# Substitutions in a minibinder for a nuclear transport factor 2 family protein

Target, a nuclear transport factor 2 family protein from Hyphomicrobiales: MQTDDTIEMSKNIPADLPNVIRNFVLRTNAGDSAGVLECFTSDAILSDGDQKYQGRAELAAWDRNDNVGVQSQLTITTWAVFFRGYRIAVKVAGNGFTGTGEMNFQLLDGKIALLSISEANVN

Starting binder, 93 residues: SSLFFSEEELARLRERLNEFPTEELERFIREMIEEAEERGADEEEIRAIKRAYEKVSSGGADGLIELFRSDPADREILELILFYYRLYLRRRQ

Co-folded model of the target and the binder:
Amino acid sequence: MQTDDTIEMSKNIPADLPNVIRNFVLRTNAGDSAGVLECFTSDAILSDGDQKYQGRAELAAWDRNDNVGVQSQLTITTWAVFFRGYRIAVKVAGNGFTGTGEMNFQLLDGKIALLSISEANVN
Amino acid sequence: SSLFFSEEELARLRERLNEFPTEELERFIREMIEEAEERGADEEEIRAIKRAYEKVSSGGADGLIELFRSDPADREILELILFYYRLYLRRRQ
Repeated sequence: MQTDDTIEMSKNIPADLPNVIRNFVLRTNAGDSAGVLECFTSDAILSDGDQKYQGRAELAAWDRNDNVGVQSQLTITTWAVFFRGYRIAVKVAGNGFTGTGEMNFQLLDGKIALLSISEANVN
Repeated sequence: SSLFFSEEELARLRERLNEFPTEELERFIREMIEEAEERGADEEEIRAIKRAYEKVSSGGADGLIELFRSDPADREILELILFYYRLYLRRRQ
């Protein structure tokens, strides 16, 4: 029952999210791999399902294999504060994963220090 | 499913955590509980942090590591506790 303005806002990234999270989504959707990687701290950790990546080289591989390189398109549906960061529900489209997922962003000094990505059940 | 940390990473983490008194880790997790309560975090988040507190109180860093291995339902919370504790340890320099 929580369809509503949140779906409408997913075409416009919510303005009250931190800039780095907004840029991660914008740059992914624009196919800007270098810009996506700039959103992360140099030693950031990324978990995507059962896969784990740490540091710039491994994050670049993730981006090529599972994000920009597979033309991922992200639409934010809802978000909430979680710990010292944000948990975001997203719809994902593209040539890789298609469906609904959750992204948990934990920030350090305005950059992403930890990103956990998981699938949600799809109806 | 696999964990965030390999067994080698867990062993290195255990060694690093054991360089400091158990009381410091215990206090850090207690402060995380207090922060979560002040934020109005949901009960599931608070309960998971409290479980970690209980394990550290009884088994120190080893207790926390073993909870991470044995209770994958709390994996995300445990990963966040360890993530923020590493940052805390860095800032003590």

The site consists of strands and adjoining loops, including the target's aromatic pair F82 and F83. The binder's helices 2, 3 and 5 gather around this pair, with salt bridges to target R84 and R87 nearby, while its N-terminal region meets target K52.

All structures and outcomes here are computed, not measured in a lab. Each design is compared with the parent sequence, meaning the best one up to that point.

## S6->E and L80->R

The S6->E, L80->R variant is thought to leave the binder far less able to bind, and it has no reliable pose. Binder S6 has no steady contact, whereas L80 in helix 5 packs against target F82, F83 and Q106. A charge in this largely nonpolar pocket is the likelier cause, though it is not tested alone.

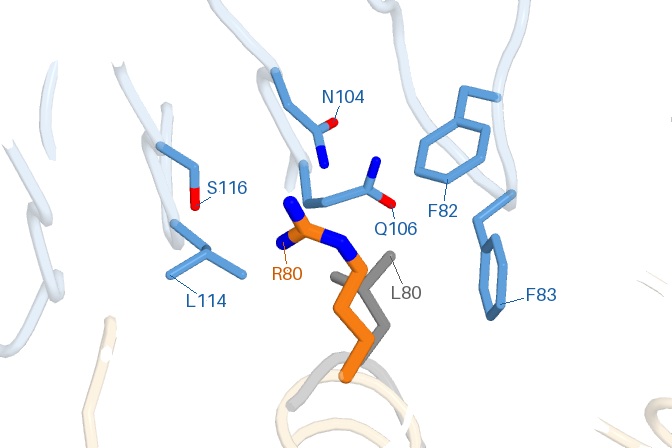
L80->R overlaid on the parent pose near target F82, F83 and Q106, with the old side chain gray, the new one orange and target residues blue. The close-ups each come from a single predicted structure, whose polar contacts are dashed; the discussion ignores those that don't recur across predictions.

## S1->G and F5->Y

Predicted binding with S1->G and F5->Y is essentially unaltered. In the binder's N-terminal loop, position 1 loses a faint contact with target D50, and position 5 begins to graze target K52. Such marginal contacts seem to matter little, and the parent sequence stays.

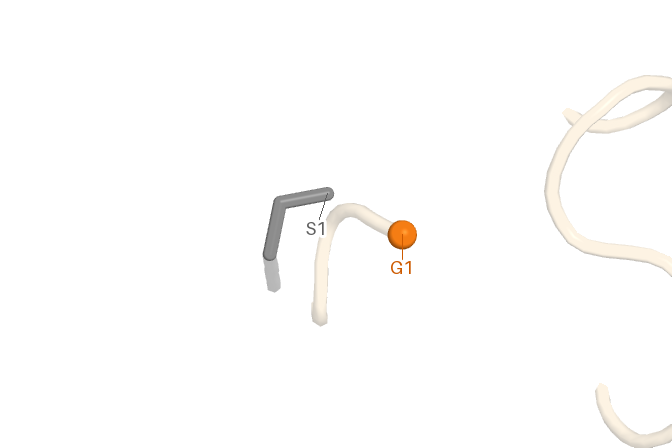
S1->G, with the old binder overlaid on the new pose and no target residue close enough to draw.

## Y84->M and R90->Y

Computed affinity decreases following Y84->M and R90->Y. In helix 5, methionine keeps the tyrosine's packing on target F83 and R84 but loses both packing and a hydrogen bond with Q106. Binder Y90, being neutral, cannot keep the salt bridge to target D43, and binder R39 leaves target F83. Either substitution could be responsible.

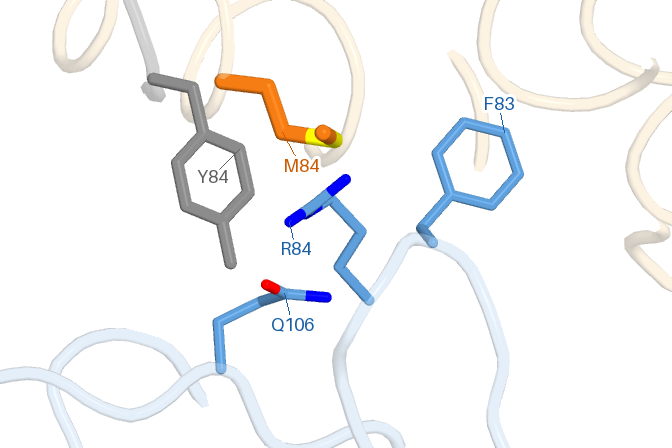
Y84->M beside target F83, R84 and Q106.

## E45->D

Introducing E45->D is expected to raise binding. Glutamate at this helix 3 position packs on target F82 and F83. The shorter aspartate keeps F82 and forms a salt bridge with target R87, while binder R39 trades F83 for packing on target R84 and a hydrogen bond to the G85 backbone. The shorter acid probably suits this aromatic and basic patch better. D45 joins the parent sequence.

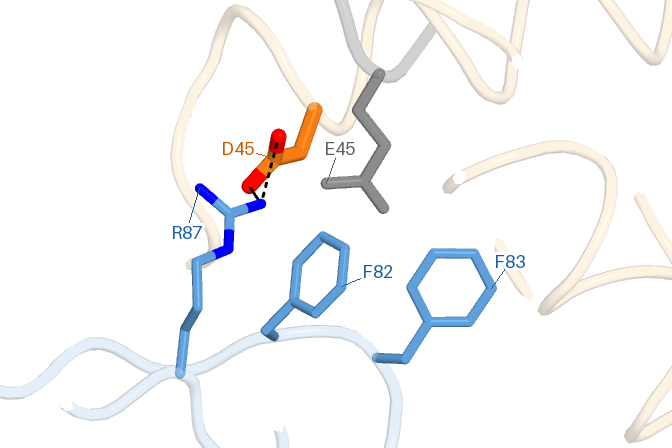
E45->D beside target F82, F83 and R87.

## L3->Q

The L3->Q variant is predicted to bind less well. Leucine in the binder's N-terminal loop only brushes target S47, and glutamine has no steady contact. So small a change in contacts does not explain the drop.

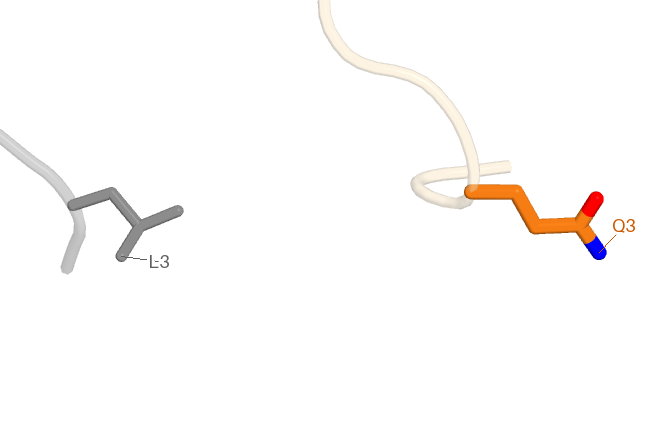
L3->Q, with the old binder overlaid on the new pose and no target residue within drawing range.

## F4->H and R39->F

Modelled binding with F4->H and R39->F is severely impaired, with no dependable pose. In the parent sequence, F4 packs on target L114 and makes a backbone hydrogen bond to K52. Binder R39, in helix 2, packs on target V81 and R84 and hydrogen bonds to the backbone of F83 and G85. Histidine is more polar than the ring it replaces, and a phenylalanine side chain cannot donate those bonds, so two separate anchors may suffer.

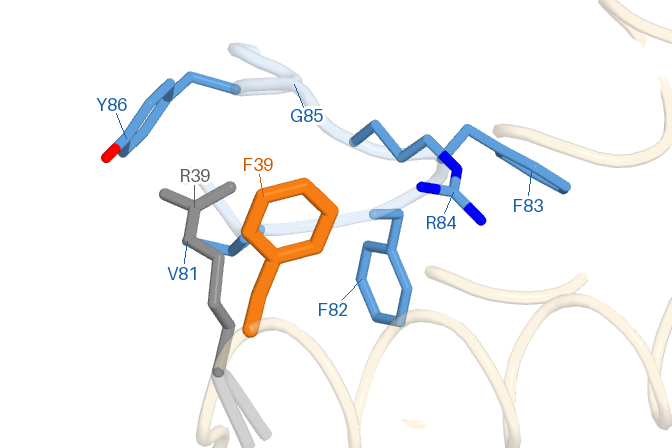
R39->F beside target residues V81 through Y86.

## Y84->F and L87->I

Predicted affinity increases following Y84->F and L87->I, both in helix 5. Binder F84 keeps the ring's packing on target F83, R84 and Q106, without the hydrogen bond to Q106. Binder I87 packs on target L108, where leucine had no steady contact, and binder R91 also reaches L108. The added nonpolar contact plausibly outweighs the loss of the D45 salt bridge and of R39's packing on target R84. Both substitutions are carried forward, with their separate contributions unknown.

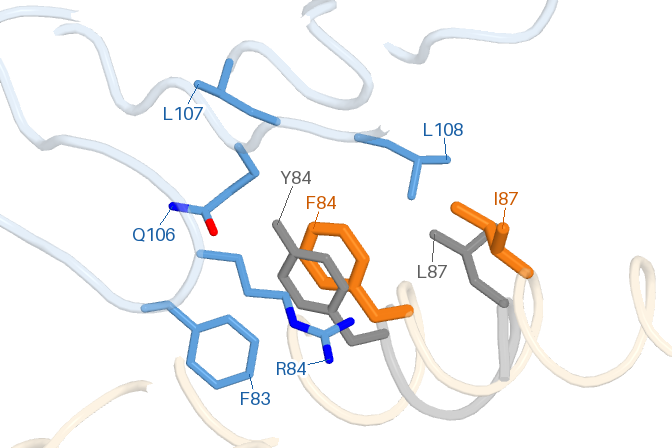
Y84->F and L87->I near target F83, R84, Q106 and L108.

## E76->K and I87->F

Introducing E76->K and I87->F is expected to lower binding, and the pose shifts. Binder E76, in helix 5, packs on target F82 and pairs with R87. Lysine instead pairs with target E102 and hydrogen bonds to S118, while binder F87 trades L108 for target A113 and L114. Binder F28 and E35 gain packing, but F4 loses its hold on target K52 and L114, and I49 leaves target F83. The new contacts apparently fail to compensate.

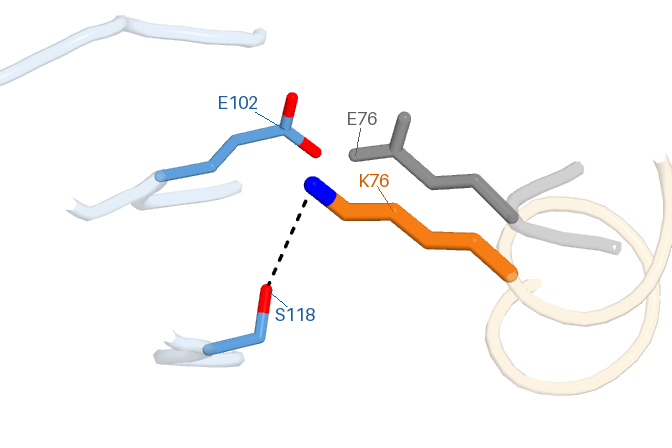
E76->K near target E102 and S118, with the old binder overlaid on the new pose.

## F5->I and I87->L

The F5->I, I87->L variant is thought to be less able to bind. Binder I5 merely grazes target K52, and the restored leucine only skims target L108, on which isoleucine packs. This suggests that the beta-branched side chain fits better there, although an effect of I5 cannot be excluded.

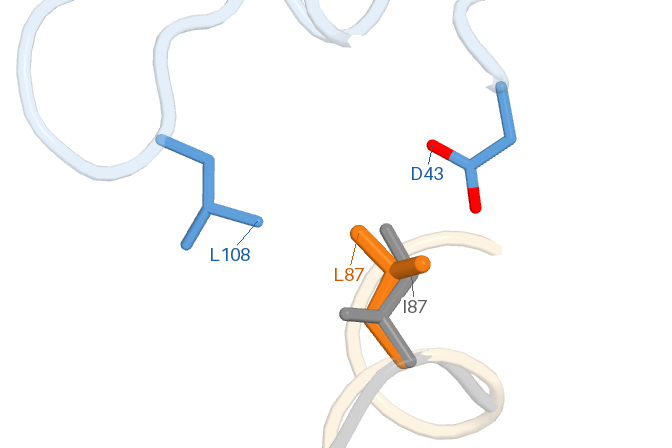
I87->L near target D43 and L108.

## D45->W and F84->E

The prediction for D45->W and F84->E is greatly impaired binding, without a settled pose. Tryptophan adds much bulk where a small aspartate packs on target F82. Glutamate replaces a ring lying against target F83, R84 and Q106 with a charge that would be costly to bury. Either could disrupt the interface.

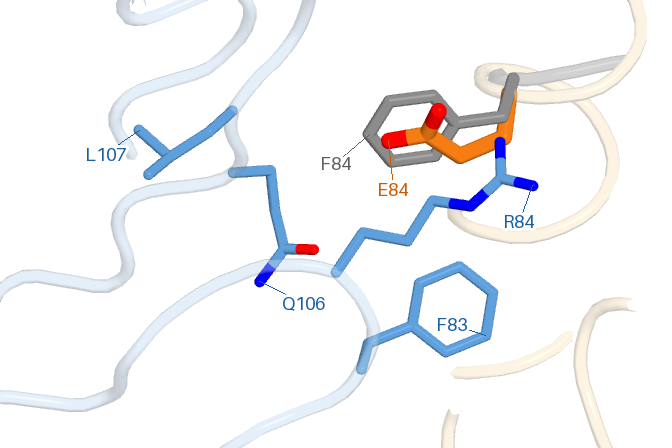
F84->E overlaid on the parent pose near target F83, R84, Q106 and L107.

## R39->F and D45->K

Computed affinity falls sharply following R39->F and D45->K, and no trustworthy pose emerges. In the parent sequence, R39 packs on target V81 and hydrogen bonds to Y86 and the backbone of F83 and G85. Phenylalanine cannot replace these bonds, and lysine at binder position 45, beside target F82, may be repelled by target R87.

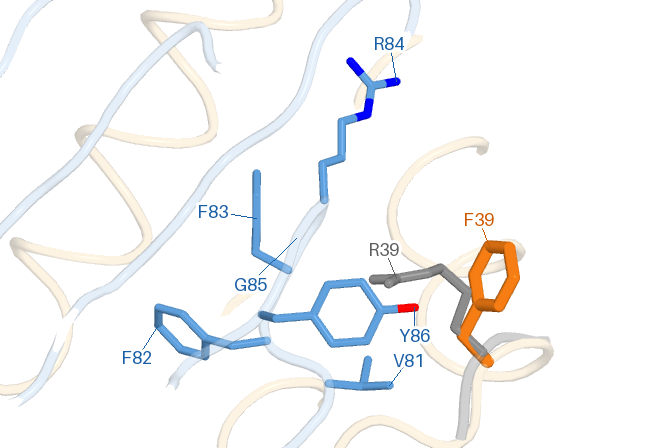
R39->F overlaid on the parent pose along target V81 through Y86.

## E76->K and R91->Q

Introducing E76->K and R91->Q is predicted to lower binding. Neither new residue holds a steady contact. Binder position 76 gives up target F82 and the R87 salt bridge, while position 91, further along helix 5, gives up target L108 and a salt bridge to D109. Binder D45 regains its pairing with target R87, which seems insufficient to offset these losses.

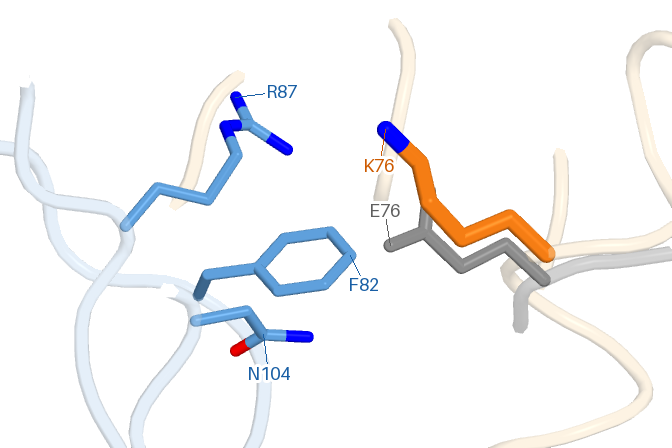
E76->K near target F82, R87 and N104.

## A41->V and I49->G

The A41->V, I49->G variant is thought to be better able to bind. In the loop after helix 2, alanine hardly reaches target V81, whereas the larger valine packs on V81, F82 and F83. Glycine in helix 3 gives up isoleucine's contact with target F83, which also loses binder L80 and I81 but gains A36. Binder R39 moves a hydrogen bond from the target's F83 backbone to that of F82, and F4 gains target I45. Repacking around the aromatic pair may explain the gain, but neither substitution is isolated. Both enter the parent sequence.

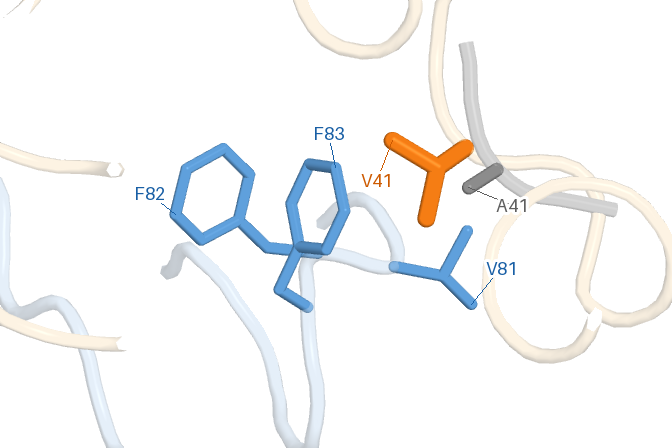
A41->V beside target V81, F82 and F83.

## A36->R and E76->T

Modelled binding with A36->R and E76->T is heavily impaired, and the pose is unresolved. Binder A36, in helix 2, packs on target F83, where a long, charged arginine may not fit. Threonine is probably too short to reproduce E76's contacts with target F82, R87 and N104. The two effects cannot be separated.

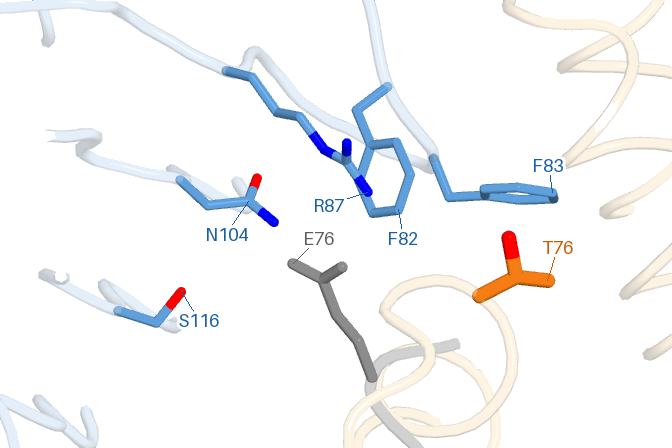
E76->T overlaid on the parent pose near target F82, R87 and N104.

## F28->W and R39->F

Predicted affinity decreases following F28->W and R39->F. Either ring at binder position 28, in helix 2, only grazes target R84. Binder F39 packs on target V81, F83 and Y86, and L80 regains target F83, but the arginine's hydrogen bonds to the F82 and G85 backbone are gone. All the F39 designs fare worse, suggesting that packing does not replace those bonds, though each carries a second substitution.

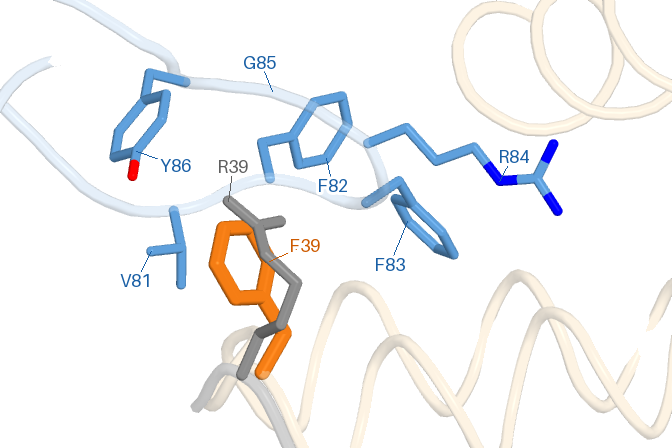
R39->F next to the target stretch from V81 to Y86.

## E76->Q

Introducing E76->Q is expected to leave binding about intact. Glutamine loses the packing on target F82, the salt bridge to R87 and the hydrogen bond to N104, retaining only light contact with N104 and S116. Binder F4 gains packing on S116. The acid therefore seems dispensable when replaced by a neutral residue of similar size. The parent sequence keeps E76.

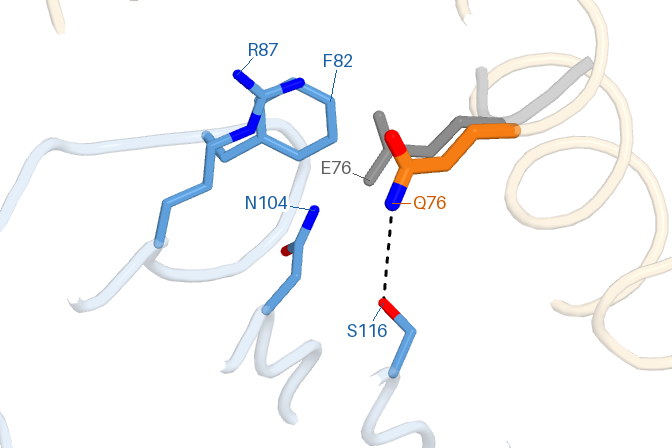
E76->Q near target F82, R87, N104 and S116.

## E19->G and F84->Y

The E19->G, F84->Y variant is predicted to bind less well. Binder position 19 has no steady contact either way. Binder Y84 keeps the packing on target R84 and Q106 and adds hydrogen bonds to Q106 and the L107 backbone, while R39 shifts its backbone bond from target F82 to F83 and packs there. The added contacts do not explain the decline. Burying the hydroxyl may cost more than its bonds return, or glycine may destabilize helix 1.

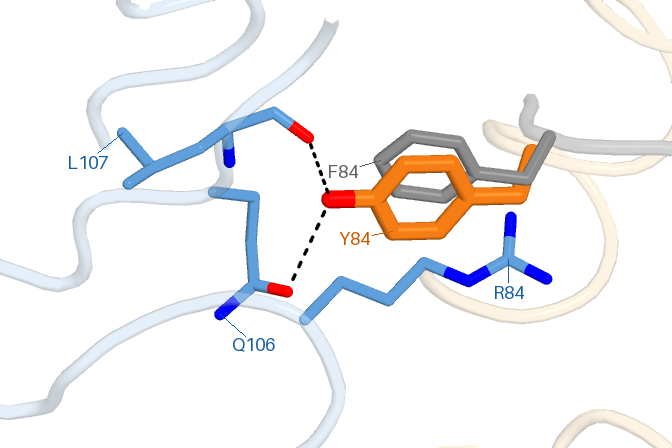
F84->Y beside target R84, Q106 and L107.

## The resulting design

The best design overall carries A41->V, E45->D, I49->G, Y84->F and L87->I. It is predicted to bind far better than the starting binder, through a confidently modelled interface.

Final sequence: SSLFFSEEELARLRERLNEFPTEELERFIREMIEEAEERGVDEEDIRAGKRAYEKVSSGGADGLIELFRSDPADREILELILFFYRIYLRRRQ

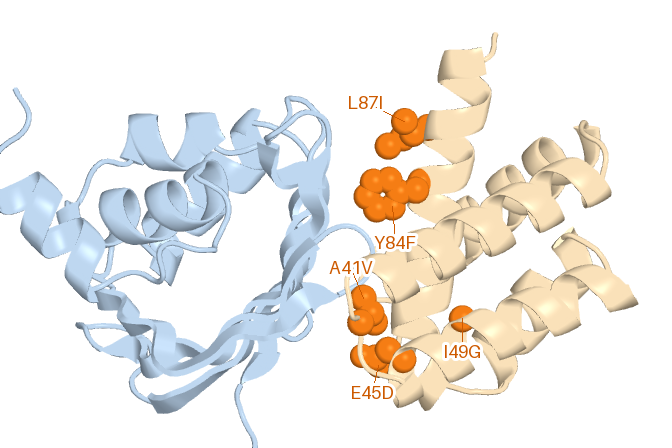
The final complex, with the target pale blue, the binder pale orange and side chains that differ from the start as orange spheres.

## What this target wants from a binder

The predictions favor nonpolar packing around target F82 and F83, supplied by binder M32, A36, V41, I77 and L80. Along helix 5, they favor phenylalanine at 84 against target R84 and Q106, and isoleucine at 87 against target L108, although neither is tested alone. Binder F4 and F83 cover target I45 and L114.

Among polar residues, the predictions favor arginine at binder position 39 for its hydrogen bonds to the target backbone, and aspartate over glutamate at 45, near target R87. Position 76 accepts glutamate or glutamine. Binder E9, E35 and R91 add salt bridges to target K52, R84 and D109, respectively.

The changes to avoid, all inferred from paired substitutions, are charges at binder positions 36, 80 and 84, lysine at 45 or 76, tryptophan at 45 and phenylalanine at 39. Binder L3 is also worth keeping, since glutamine alone lowers predicted binding despite how little that position touches the target.